# Side-chain substitutions in a minibinder against a bacterial DUF2059 protein

The surface this binder covers is formed mainly by two helical stretches of the target, far apart in sequence, along with the tip of its C-terminal tail. It mixes aromatic and aliphatic side chains with polar and charged ones. The target is a bacterial DUF2059 domain-containing protein, possibly just one domain of it, and the binder is a helical miniprotein of 76 residues. Every structure and every verdict on binding here comes from computation, not measurement.

Target sequence: MMKKLYIALFLLTSLSGYAQEKTYHEEVLRYFQVNGTADQYSNATKGLFDLLKNQYASKNVPDAVWNELKTETPKQVDRILNMLVSAYRGSYNQEDIQNMLAFYETGAGRQMLTDKTALDYEQQKEVTVFYNTPTGQKILTVEPDIAQNIGEISEIWSRDLYRMMVDKLAEKGYTM

Starting binder: MSDEELDALGYAFFIVFMVSDGMMSIEELRKYARKFKREGDEPLRKALKYAIKFQIKKSGNEELKRELREVYREEF

Predicted starting complex, target first:
Amino acid sequence: MMKKLYIALFLLTSLSGYAQEKTYHEEVLRYFQVNGTADQYSNATKGLFDLLKNQYASKNVPDAVWNELKTETPKQVDRILNMLVSAYRGSYNQEDIQNMLAFYETGAGRQMLTDKTALDYEQQKEVTVFYNTPTGQKILTVEPDIAQNIGEISEIWSRDLYRMMVDKLAEKGYTM
Amino acid sequence: MSDEELDALGYAFFIVFMVSDGMMSIEELRKYARKFKREGDEPLRKALKYAIKFQIKKSGNEELKRELREVYREEF
């Protein structure tokens, strides 16, 4: 009887820990959608194709080839966002992520994303209140370290993505 | 174009796009430009110069273009 109770408690504990980790990961990915991070990487891939089209302008690359290469874009954005979750996990707990999500869903938070130089008085108060919370203070403290990690991950990602596209074009017979 | 030049262009172009989207500041861009100059990394200096010129030509954001032109003038 005692062994069966301990096994049941162990299994319940293990399932709870798995659910917490999956929930954290999903909430950070949602945070990246809300705070503009996902859009920034998506825009970077679009800019990459503008660059590539310019570099290959004289090579008569068919539109079908460009469209095929662009099918990699969603996969590569998903890949970098998943890698960035690890950079957040060391510094932000789930409550921090929830507080950050809630902030960016306010009018002040959305205005910060749109044009932070155009905050009105009430929005400036809301931003000040947020940054005086424990989560807000943590952002100010940990942001340099997270930014360094994101930069290192993004450097590798951007080099790999650009080379992947050049290699795929070469496989199809197009070189710069 | 060598593997080194391709890698440099990929990275430099990403840096300039991050600045253009506001994920990176113009001051951080200046730091990269100065770092590549100080280290004598000619592939990255050339790639960054090219990426900045491309974005100045392409961008519809006049404030960004002014800032990019300033970095271009100052560091290249």

Each variant carries one substitution in the binder and is compared with the incumbent, the best design so far. At first, that is the starting binder.

## D3E

What happens when D3, early in the binder's first helix, becomes glutamate?

Prediction: Affinity falls. D3 lies against target R163, forming a salt bridge and a backbone hydrogen bond with it, whereas the variant cannot be placed reliably on the target. Glutamate keeps the charge, so side-chain length or shape may matter here.

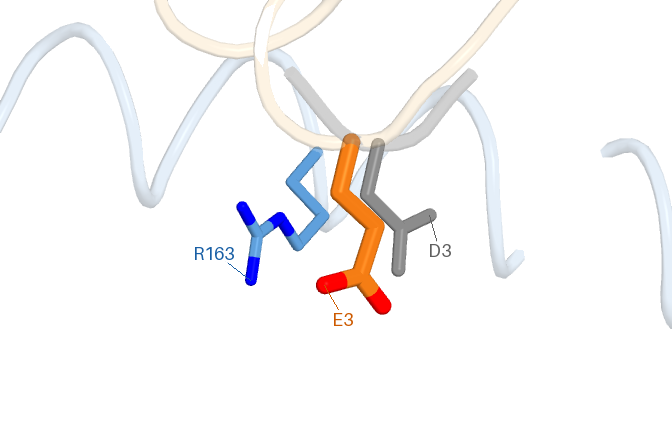
D3E beside target R163, with the old side chain in gray, the new one in orange and target residues in blue, as in every close-up. Each close-up shows one of several predicted models, with close polar atoms joined by dashes; the text follows the consensus of the predictions, so the two can differ.

## K58N

How does asparagine compare with K58 in the binder's third helix?

Prediction: The variant is a poorer predicted binder. K58 rests on target D50 and pairs with its negative charge. Asparagine is shorter and neutral, so it cannot make that salt bridge, which may be why the modelled complex becomes uncertain.

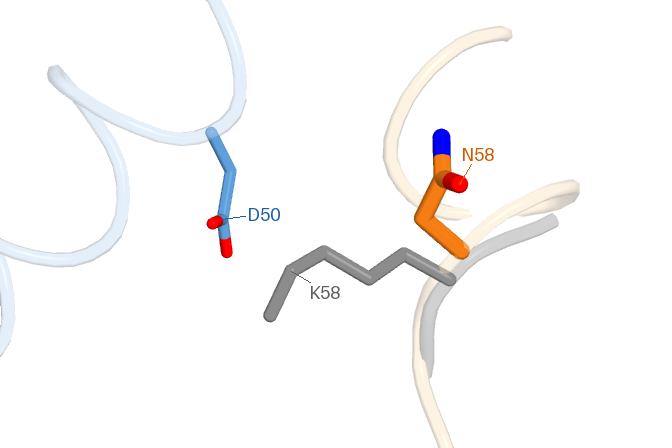
K58N shown with target D50.

## Y50M

What follows when methionine replaces Y50, also in the third helix?

Prediction: Affinity is about the same. Y50 leans on target L51 and hydrogen-bonds to target N54, while methionine makes no consistent contact. The tyrosine's interactions appear dispensable, but with no predicted gain the starting design remains the incumbent.

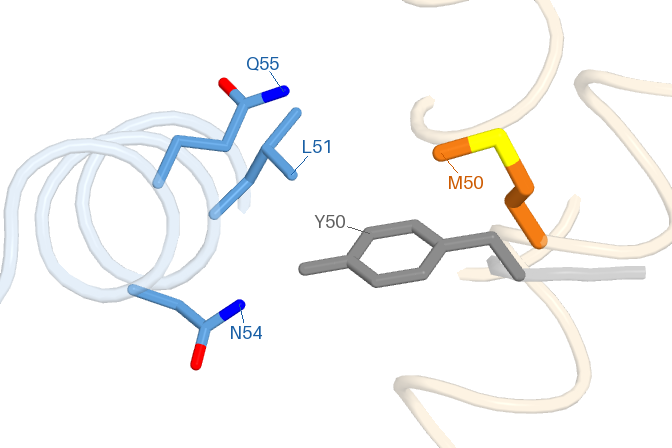
Y50M near target L51, N54 and Q55.

## F14M

How does the binder fare with methionine for F14 in its first helix?

Prediction: The result is a predicted loss. F14 nestles among target Y41, A44, S154, W157 and S158, touching both helical stretches. The variant has no dependable binding arrangement. Methionine is hydrophobic too, but a flexible chain probably fills this site less well than a flat ring.

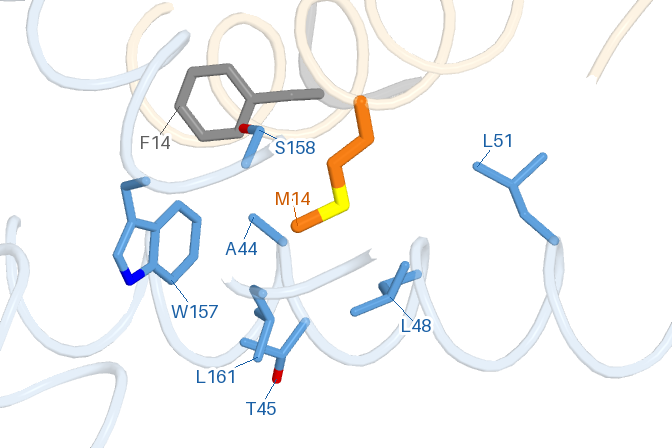
F14M among target A44, T45, L48, L51, W157, S158 and L161.

## L6Q

What does glutamine do in place of L6 in the first helix?

Prediction: Affinity holds roughly steady, and the incumbent stays. Glutamine lies against target Y162 and V166 just as leucine does, suggesting that its methylene groups offer enough nonpolar surface. Nearby, binder D3 loses its salt bridge to target R163 with no evident net cost.

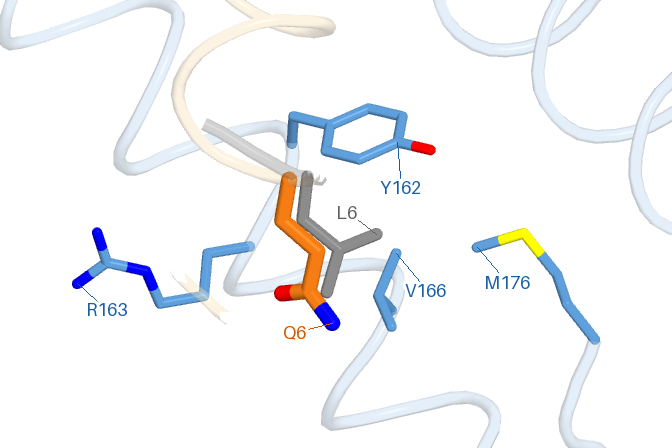
L6Q with target Y162, R163, V166 and M176.

## M23I

What if M23, in the loop after the first helix, becomes isoleucine?

Prediction: Predicted affinity is lower. M23 reaches target Q40 and Y41, but with isoleucine the binder's position is left in doubt. A shorter side chain that branches near the backbone may not reach the same surface, or may reshape the loop.

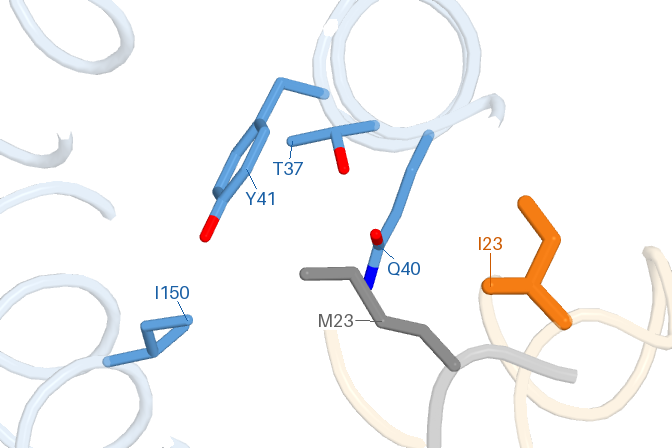
M23I near target T37, Q40, Y41 and I150.

## G10A

What is the effect of adding a methyl group at G10 in the first helix?

Prediction: Affinity drops. G10 only grazes target S158 and Y162, and the alanine variant yields no trustworthy pose. Alanine usually stabilizes a helix relative to glycine, so a plausible explanation is crowding where the binder's backbone passes close to the target.

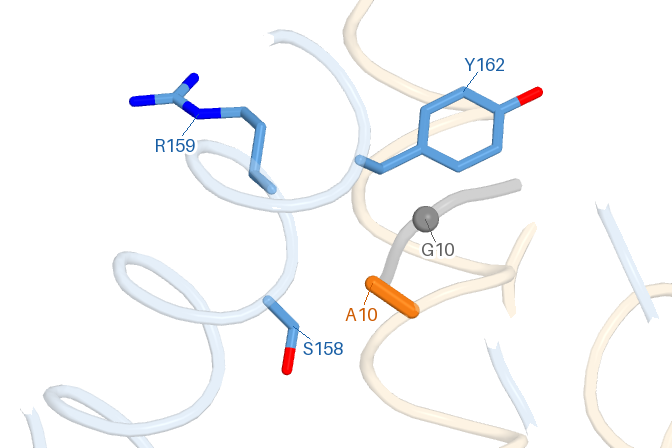
G10A facing target S158, R159 and Y162.

## F14I

How does isoleucine serve at binder position 14?

Prediction: This variant is a poorer predicted binder. The phenylalanine's fit against target Y41, W157 and their neighbours gives way to an unresolved interface. As with methionine, being hydrophobic seems insufficient without the breadth of the ring.

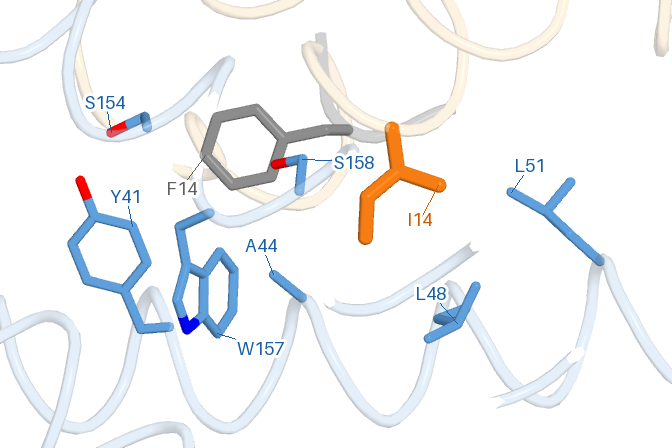
F14I among target Y41, A44, L48, L51, S154, W157 and S158.

## F13K

What happens when lysine takes over from F13 in the first helix?

Prediction: The substitution brings a predicted loss. F13 covers target G47 and L51, and no clear binding mode emerges with lysine. A target glycine leaves a flat patch suited to a ring, and neither it nor the leucine offers a charge to balance lysine's.

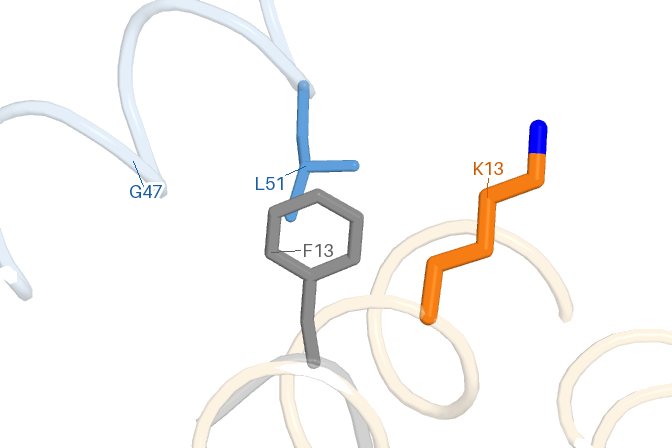
F13K opposite target G47 and L51.

## F17Y

What comes of turning F17, late in the first helix, into tyrosine?

Prediction: Affinity rises, and this variant becomes the incumbent. F17 contacts target A44, and tyrosine keeps that contact while extending to target N43. Elsewhere, binder D7 gains a backbone hydrogen bond with target R159, and binder D21 loses touch with target Q40. A ring with a polar tip plausibly suits a spot where alanine borders polar residues. Y17 is carried forward.

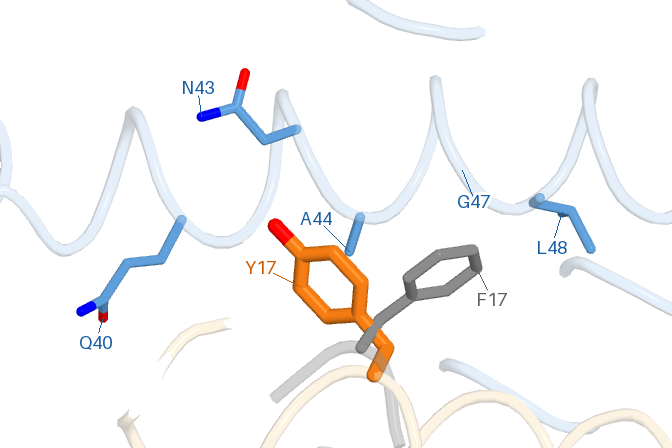
F17Y with target Q40, N43, A44, G47 and L48.

## D7S

How does serine compare with D7 in the first helix?

Prediction: Predicted affinity is lower than the incumbent's. D7 forms a salt bridge with target R163 as well as the backbone hydrogen bond with R159. The serine variant has no well-defined placement, probably because a small neutral side chain cannot complement these arginines.

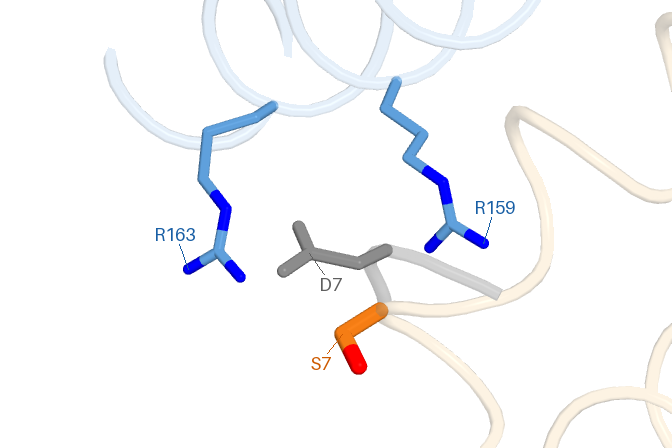
D7S, overlaid on the incumbent's pose, with target R159 and R163.

## F14I with Y17 present

What does isoleucine at position 14 do in the tyrosine-bearing incumbent?

Prediction: Affinity falls sharply. F14 still occupies the site around target A44 and W157, and replacing it again leaves the complex poorly determined. Y17 does not appear to compensate for the missing ring.

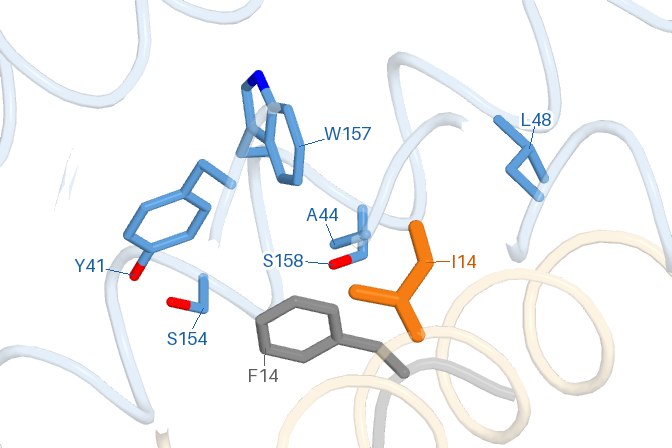
F14I with target Y41, A44, L48, S154, W157 and S158.

## F14N

What about asparagine at the same binder position?

Prediction: The predicted loss is large. Where F14 packs between the target's helical stretches, asparagine gives no credible pose. Like methionine and isoleucine it lacks an aromatic ring, and it would also bring a polar amide into a partly nonpolar site.

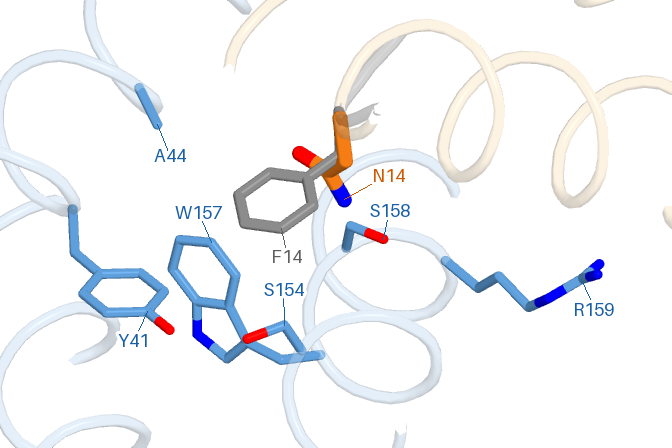
F14N, laid onto the incumbent's pose, with target Y41, A44, S154, W157, S158 and R159.

## D3P

How does proline fare in place of binder D3?

Prediction: The variant is a poorer predicted binder. Aspartate engages target R163, whereas with proline the docking is uncertain. Proline removes the charge and constrains the backbone, but glutamate also lowers predicted affinity, so aspartate's particular geometry may be what counts. The contacts do not settle the cause.

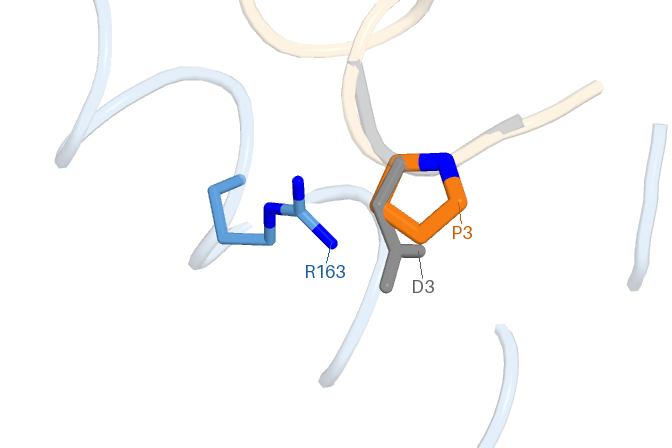
D3P, superimposed on the incumbent's pose, beside target R163.

## Y11R

What happens when Y11 in the first helix becomes arginine?

Prediction: Affinity rises substantially, making this variant the new incumbent. Y11 lies against target E155 and R159. Arginine preserves both contacts and adds a salt bridge to E155, a likely source of the predicted gain.

Other contacts shift too. The backbone of binder G10 now hydrogen-bonds to target S158, binder I15 meets E155, and binder Y17 hydrogen-bonds to the backbone of target Q40, while D7 gives up its backbone bond with R159. The helix may be seating itself more snugly. R11 is carried forward with Y17.

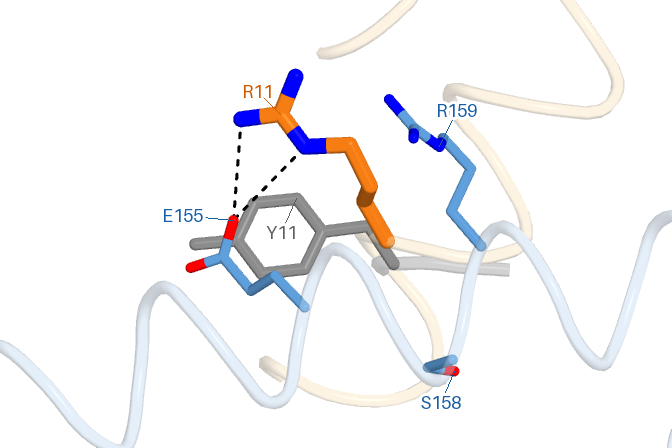
Y11R with target E155, S158 and R159.

## L9I

What does exchanging L9 for isoleucine do in the first helix?

Prediction: Affinity is essentially unchanged, so the incumbent stands. Both isomers rest on target Y162, which suggests that this contact is insensitive to where the side chain branches.

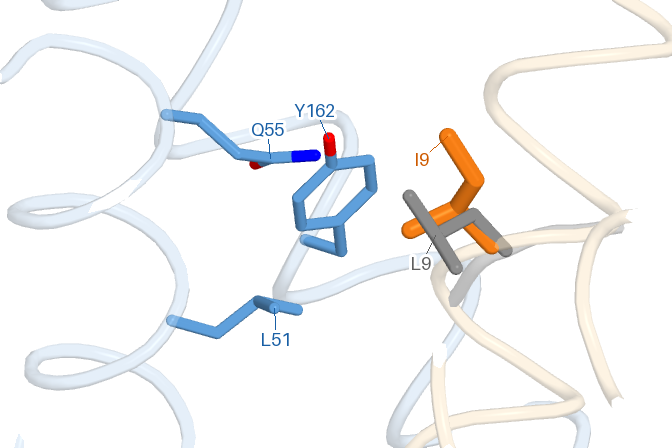
L9I near target L51, Q55 and Y162.

## D7W

How does the binder respond to tryptophan in place of D7?

Prediction: Predicted affinity is far lower. Tryptophan still touches target R159, as aspartate does, but the salt bridge to R163 disappears, and binder D3 no longer packs against that arginine. Since small serine and bulky tryptophan both bring predicted losses, the missing negative charge is the likeliest common cause.

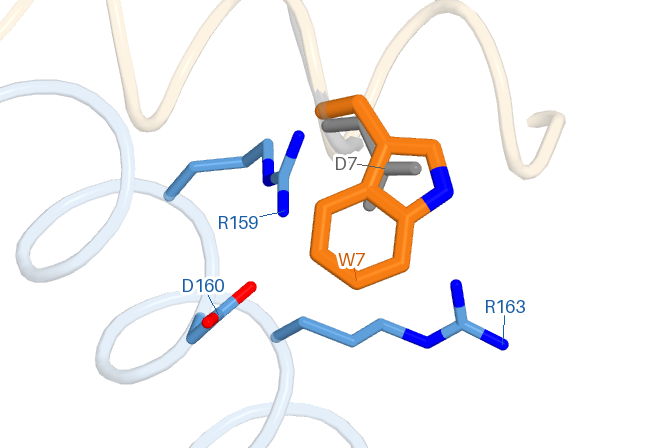
D7W with target R159, D160 and R163.

## The resulting design

The best design overall carries F17Y and Y11R. It is a far better predicted binder than the starting design, and its interface is modelled with confidence.

Final binder: MSDEELDALGRAFFIVYMVSDGMMSIEELRKYARKFKREGDEPLRKALKYAIKFQIKKSGNEELKRELREVYREEF

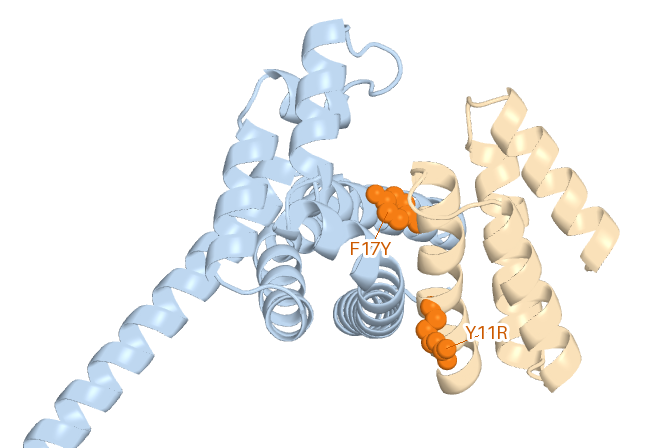
The whole final complex, with the target in pale blue, the binder in pale orange and the side chains that differ from the start as orange spheres.

## What this target wants from a binder

The predictions favor an interface carried by the binder's first helix, with aromatic rings at its centre. Phenylalanine at 14 fits among target Y41, A44, S154, W157 and S158, and phenylalanine at 13 covers target G47, L48 and L51. Tyrosine at 17 packs on target N43 and A44 and, in the final model, hydrogen-bonds to the backbone of Q40 and A44. Glycine at 10 seems to let the helix approach target S158 closely.

Beside this core, the predictions favor complementary charges: arginine at 11 for target E155 and aspartate at 7 for target R163. Aspartate at 3, methionine at 23 and lysine at 58 are each preferred to the alternatives tried, although the salt bridges from positions 3 and 58 are absent from the final model. Positions 6, 9 and 50 look more forgiving, each accepting its one substitution with little predicted change.

The changes to avoid, by these predictions, are removing the ring at 14, putting lysine at 13, enlarging G10 and neutralizing D7. Even conservative swaps such as D3E and M23I can lower predicted affinity, so shape deserves as much attention as chemical class.